Mutational analysis of a minibinder against ribosomal protein uS8

The starting design is an 83-residue minibinder that cannot be placed with confidence on its target, small ribosomal subunit protein uS8. Every structure and binding outcome here is computed, and none is measured.

Target sequence: MTDTISDMLTRIRNASRVQLPVVEVPHSKMKESIAHILKKEGYVGEVVVETAAPKKIKLTLKYEGKRSVIEGLRRVSTPGLRRYVGSTEIPRVRGGLGISVVSTSQGVMTGNQARKSNLGGELICYIW

Starting design: SEAAVYNFLKDLAERAKKKEDVYDELIKVADAMVEEGVAKDEDEALDYIVAFFKGGDPEDVFDDPELVKAYKRALRKMQKAAQ

The predicted pose of the binder on its target:
């Protein structure tokens, strides 16, 4: 079983480390949702979903000088060990300076949004 | 070979400047750098790729003087092999 979310996060981490301007990942609905959250939270620039086969998501990476805006990413829930949390159990990342991504019944959102809405779900990853 | 690694790095640097997605090839060259003994592990290989893509003085890229020395040795070795 392949963890394609872990693959996405690894690609972003490594590309950011070497300061590549862009990186592409194979498309999925979950990856697209994560990518849009990254853009909305200011971690990446452009997010483009290419419609030509094979369908891909292209992310424009952000830097402040030599430092990547994305400092780290961590996969939490995996196919081998799913992690579910209630709204009160959603951890704060870096004291609030990072974000978590939670898959809820109302969609994929940040942990702060889920907590505010009293929603729990699957704890997907952290970004900081 | 070290010559192949060097030529691959030059191609990837140019393609990255054109904003092509070079991630898969970058991982392949990092693995090749380790296999050929240019870098001791993937982390060091990635550091060398950063320095190579920037093209300038490695002292401007690395804070660690031992990494600067290691990169200079690796670069000279690859360049000589590609002659």
């Amino acid at each position: 079983m392949t963890d394609t979310i872990s693959d996405m996060l690894t690609r972003i981490r490594n590309a950011s480390r070497v300061q590549l301007p862009v990186v592409e990942v194979p498309h999925s609905k979950m990856k697209e949702s994560i990518a849009h959250i990254l853009k909305k939270e200011g971690y990446v620039g452009e997010v483009v979903v290419e419609t030509a086969a094979p369908k891909k998501i292209k992310l424009t990476l952000k830097y402040e000088g030599k430092r990547s805006v994305i400092e780290g990413l961590r996969r939490v829930s995996t196919p081998g060990l799913r992690r579910y949390v209630g709204s009160t159990e959603i951890p704060r990342v870096r004291g609030g300076l990072g974000i978590s991504v939670v898959s809820t019944s109302q969609g994929v959102m940040t942990g702060n949004q889920a907590r505010k809405s009293n929603l729990g779900g699957e704890l997907i990853c952290y970004i900081w | 070979s070290e010559a192949a690694v060097y030529n691959f790095l030059k191609d990837l640097a140019e393609r990255a400047k054109k904003k092509e997605d070079v991630y898969d090839e970058l991982i392949k060259v990092a693995d090749a750098m380790v296999e050929e003994g240019v870098a001791k592990d993937e982390d060091e290989a990635l550091d060398y790729i950063v320095a190579f893509f920037k093209g300038g003085d490695p002292e401007d890229v690395f804070d660690d003087p031992e990494l600067v020395k290691a990169y200079k040795r690796a670069l000279r070795k690859m360049q000589k092999a590609a002659q």

Each design mutates the parent sequence, the best binder up to that point. Target residues are marked as such; all others belong to the binder.

Design 1. When N7->K, D21->N and I27->M are applied, binding should strengthen greatly. The binder now takes a defined position, with loop residue N21 against target E24 and M27 of helix 2 against target N14. K7 in helix 1 makes no consistent contact. Removing a negative charge beside target E24 plausibly relieves repulsion, although no mutation is tested alone. This design becomes the parent sequence.

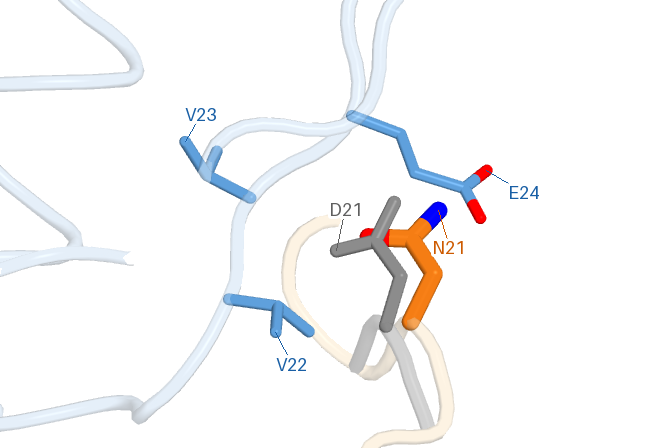
D21->N beside target V22, V23 and E24, with the old side chain gray, the new one orange and target residues blue. Here and below, any dashes link polar atoms that lie close in one sampled model; the text counts only contacts that most of the models share.

Design 2. Three changes are made: M27->T, L46->M and V50->K. The predicted outcome is a steep decline. The shorter T27 no longer reaches target N14. In helix 3, M46 keeps target N14 and V18 but loses target R17, while K50 brings a charge alongside target V18 and Q19. Poorer nonpolar packing may outweigh new contacts from N21 to the target E24 backbone and from F53 to target L20. The parent sequence is retained.

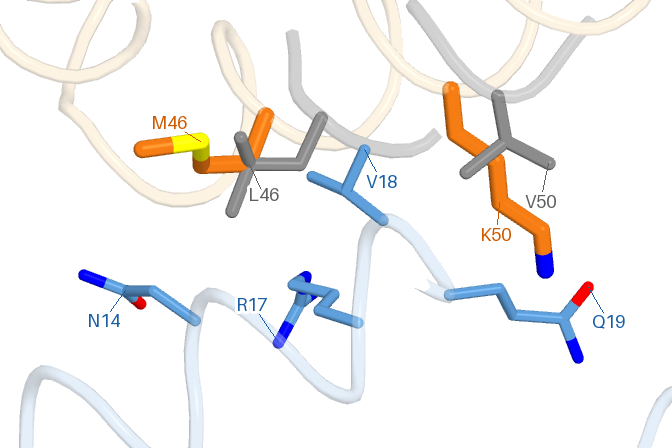
L46->M and V50->K with target N14, R17, V18 and Q19.

Design 3. Applied together, K19->I, N21->R and D47->E are predicted to be highly detrimental. In the parent sequence, loop residues K19 and N21 lie along target P21, V22 and E24, and D47 of helix 3 forms a salt bridge with target R17. The variant has no reliable placement, even though glutamate keeps the charge, and the cause cannot be assigned to one mutation.

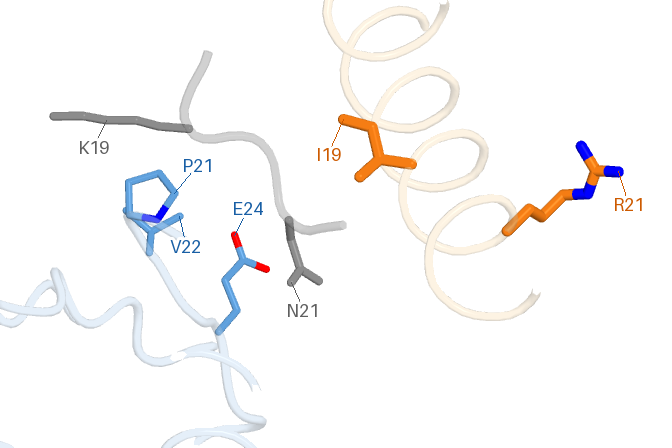
K19->I and N21->R, overlaid on the parent pose, with target P21, V22 and E24.

Design 4. K19->G is expected to weaken binding. Lysine rests against target P21 and V22 and makes a backbone hydrogen bond to target K58. Glycine only grazes target V22 and K58, and F53 loses target V18. The side chain probably supplies packing surface, and glycine may also loosen the loop.

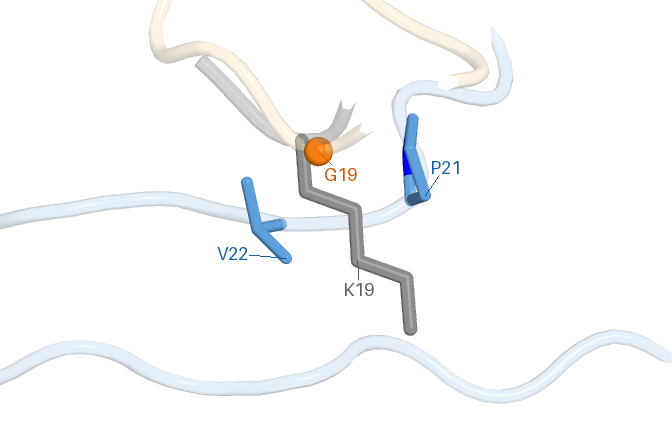
K19->G with target P21 and V22.

Design 5. With D47->W, binding should weaken sharply. The salt bridge to target R17 is removed, and the binder no longer docks convincingly. A bulky, neutral indole seems a poor substitute for a small carboxylate facing arginine.

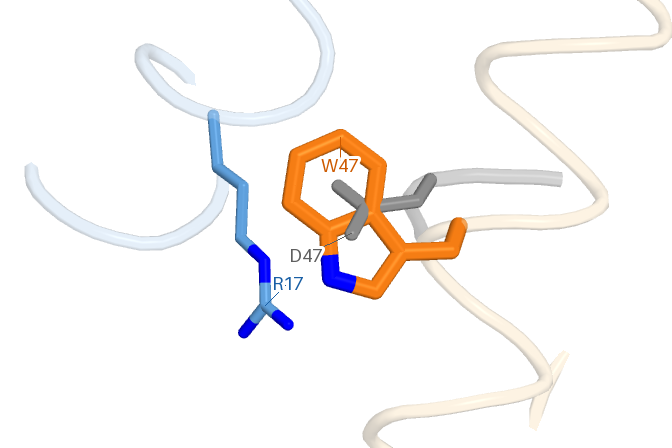
D47->W with target R17.

Design 6. The binder receives N21->R, Y23->W and D43->E. The computed outcome is a large decline. In the parent sequence, N21 meets target E24, Y23 of helix 2 lies against target R11 and hydrogen-bonds to target N14, and D43 of helix 3 pairs with target R13. No dependable pose remains. Each replacement is larger, so crowding is one possible cause.

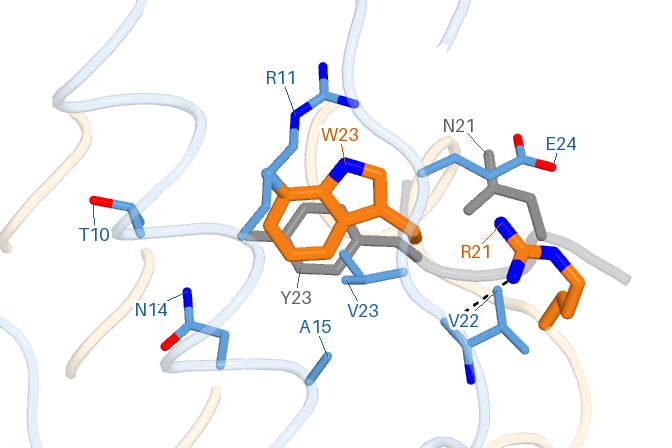
Y23->W and N21->R with target residues including R11, N14 and E24.

Design 7. In combination, A16->L, V22->M and D43->Y are predicted to be very harmful to binding. Beforehand, A16 of helix 1 skims target L20 and P21, loop residue V22 rests on target L20, and D43 engages target R13 and R17. Afterwards the placement is uncertain, perhaps through added bulk, the lost negative charge, or both.

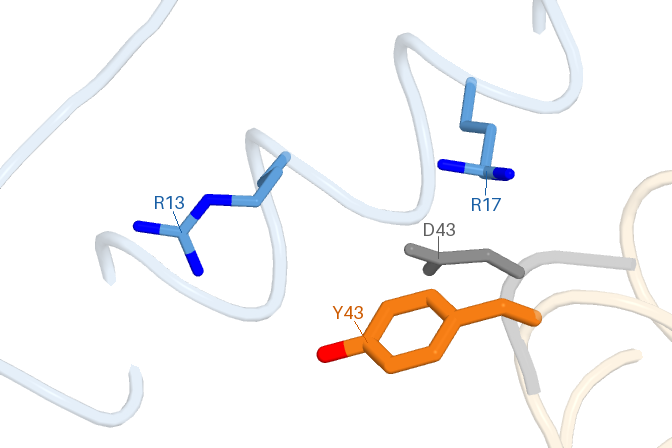
D43->Y with target R13 and R17.

Design 8. I49->V is expected to weaken binding substantially. This helix 3 position goes from marginal contact with target V18 to fuller packing, which does not explain the result. Elsewhere, K19 loses target V22 and K58, and M27 loses target N14. The isoleucine may support the arrangement of the binder's helices.

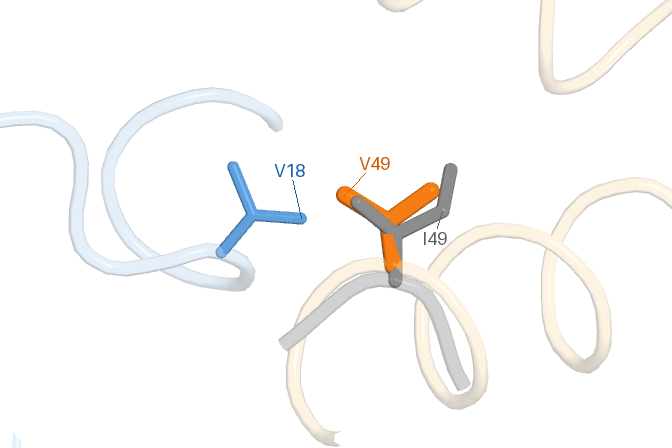
I49->V with target V18.

Design 9. When N21->D, D43->S and D47->M are applied, binding should weaken greatly. The model finds no trustworthy pose. The acidic partners of target R13 and R17 are gone, and an acid again occupies the position facing target E24, so charge matching probably suffers at both sites.

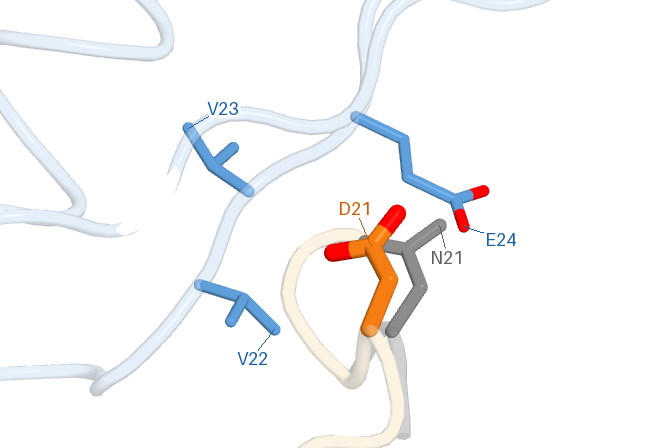
N21->D with target V22, V23 and E24.

Design 10. A single change is made, D47->Y, and the predicted outcome is a decline. Tyrosine finds no lasting contact to replace the salt bridge with target R17, and D43 also loses target R13 and R17. As with tryptophan, the result suggests that an aromatic ring cannot anchor this end of helix 3 as aspartate does.

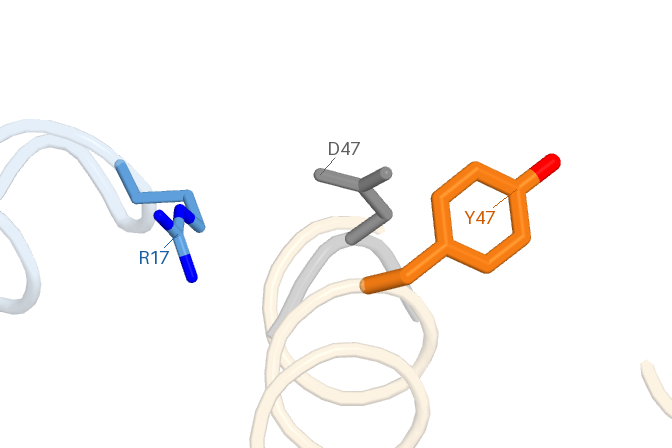
D47->Y with target R17.

Design 11. Applied to this binder, V50->A is predicted to be beneficial. Alanine sits against target V18 as valine does, and D24 loses a salt bridge with target R11, so the contacts do not explain the gain. A smaller side chain may let helix 3 settle more comfortably. This design becomes the parent sequence.

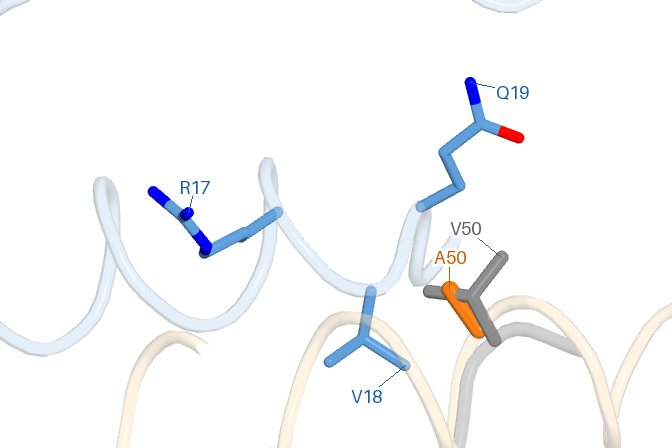
V50->A with target R17, V18 and Q19.

Design 12. K19->G, Y23->N and L46->F are expected to weaken binding severely. The complex is no longer well defined. Glycine removes the side chain covering target P21 and V22, and asparagine removes the ring lying on target R11 and N14. Phenylalanine may be too large where leucine fits among target N14, R17 and V18. Their separate shares are unknown.

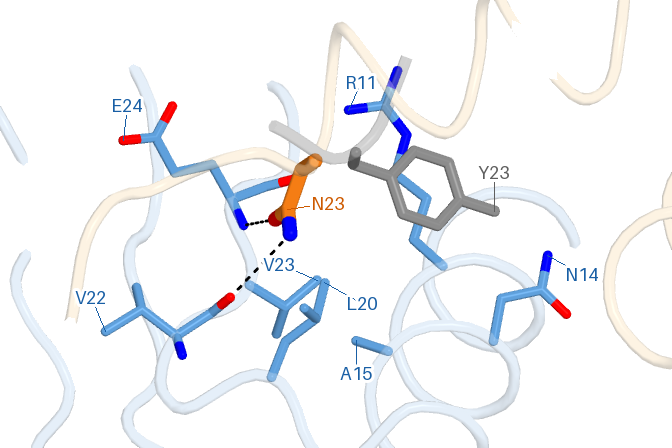
Y23->N with target residues including R11, N14 and A15.

Design 13. With K19->G, Y23->M and D24->K, binding should fall steeply, and again no clear pose emerges. Besides losing the lysine at 19, the binder gives up the tyrosine that hydrogen-bonds to target N14. Position 24, which lightly touches target R11 in the parent sequence, becomes positive and could repel it.

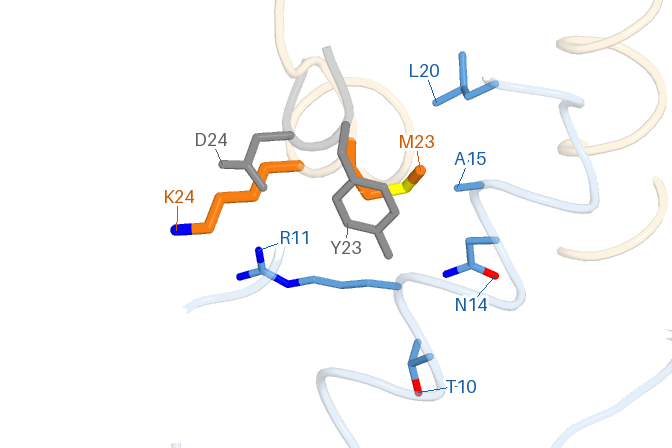
Y23->M and D24->K with target residues including T10, R11 and N14.

Design 14. The changes are A4->E, F52->L and K54->Q. The computed outcome is an improvement. Positions 4 and 52 make no regular target contact before or after. In helix 3, Q54 keeps the hydrogen bond to target Q19 and adds packing and a hydrogen bond with target K66, while N21 gains a hydrogen bond to target E24. A neutral amide plausibly suits the target lysine better than another lysine does, but the other mutations may contribute. All three enter the parent sequence.

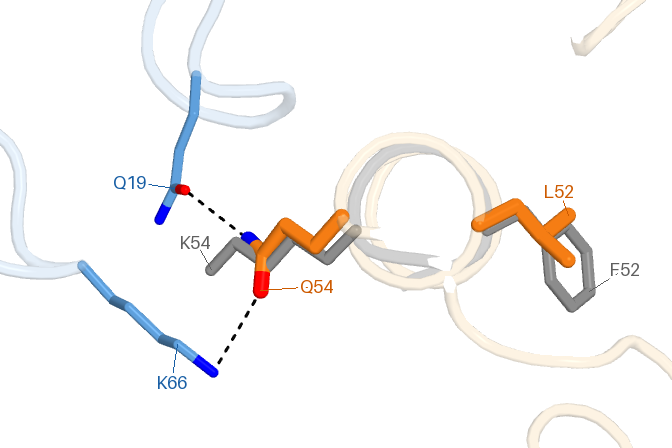
K54->Q and F52->L with target Q19 and K66.

Design 15. Together, L26->F, D43->N and D47->L are predicted to be strongly detrimental. L26 in helix 2 spans target V18 and L20, whereas phenylalanine keeps only the latter. N43 hydrogen-bonds to target R17, but L47 offers nothing in place of the salt bridge. K19, N21 and A50 also lose contacts. Both shape and charge may be responsible.

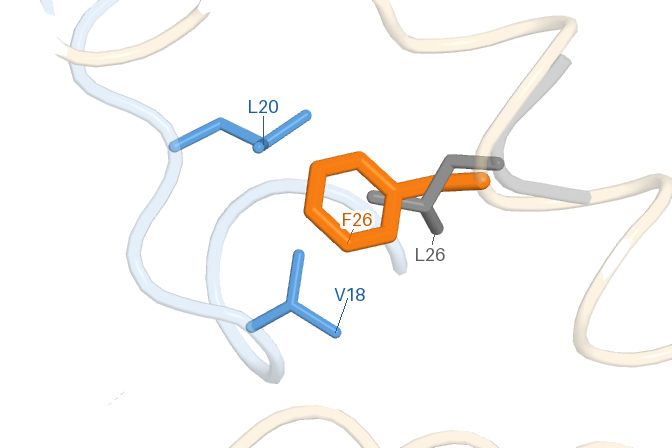
L26->F with target V18 and L20.

Design 16. F53->H is expected to weaken binding greatly. Phenylalanine covers target V18 and L20, while histidine only brushes target V18 and Q19. I49 gains packing on target V18, but K19, N21 and D43 each lose an interaction. The smaller, more polar ring appears ill suited to this hydrophobic patch.

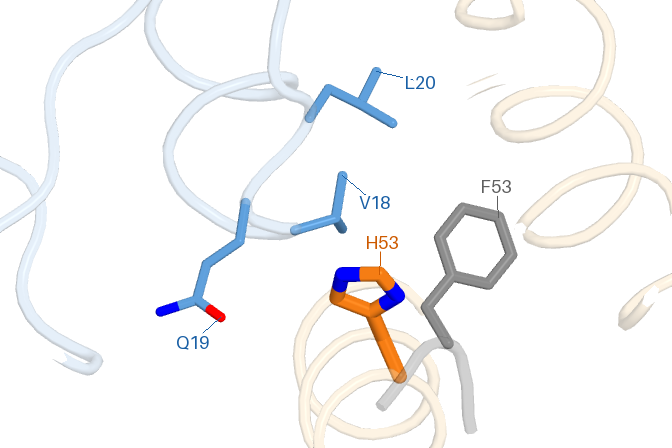
F53->H with target V18, Q19 and L20.

Design 17. When K19->Q, E20->L and L46->M are applied, binding should drop sharply. Q19 retains only a faint contact with target P21, position 20 loses its light touch on target V22, and M46 keeps target N14 alone. L26 and F53 both leave target L20. New contacts from D43 to target R17 and I49 to target V18 apparently do not compensate. As in design 2, methionine covers less of the target than leucine, though neither design isolates it.

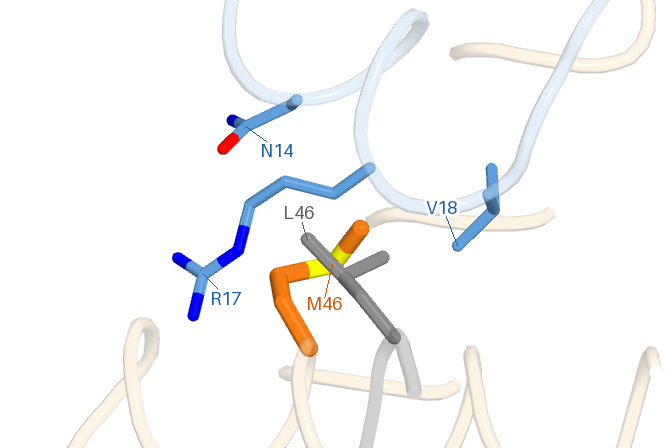
L46->M with target N14, R17 and V18.

Design 14 is the best overall, carrying A4->E, N7->K, D21->N, I27->M, V50->A, F52->L and K54->Q. Its interface is modelled with confidence, and its predicted binding is far better than that of the starting design.

Final sequence: SEAEVYKFLKDLAERAKKKENVYDELMKVADAMVEEGVAKDEDEALDYIAALFQGGDPEDVFDDPELVKAYKRALRKMQKAAQ

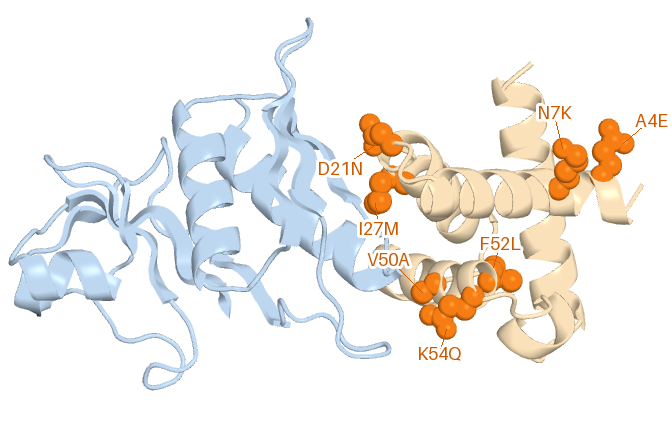
The final complex, with the target pale blue, the binder pale orange and side chains that differ from the start as orange spheres.

The predictions favor a hydrophobic center over target V18 and L20, supplied by binder V22, L26, L46 and F53, with a small alanine at 50 and isoleucine kept at 49. Beside it, Y23 and M27 cover target N14, the tyrosine adding a hydrogen bond. Target R17 is best met by aspartate at 47, supported by D43. At the edges, the favored design has neutral amides, N21 facing target E24 and Q54 facing target Q19 and K66, while the long side chain of K19 lies over target P21 and V22.

Single mutations argue against glycine at 19, aromatic residues at 47, valine at 49 and histidine at 53. Less certainly, because the evidence comes from combined mutations, the predictions also disfavor an acid or arginine at 21, a lysine at 50, and replacing Y23, L26, D43 or L46.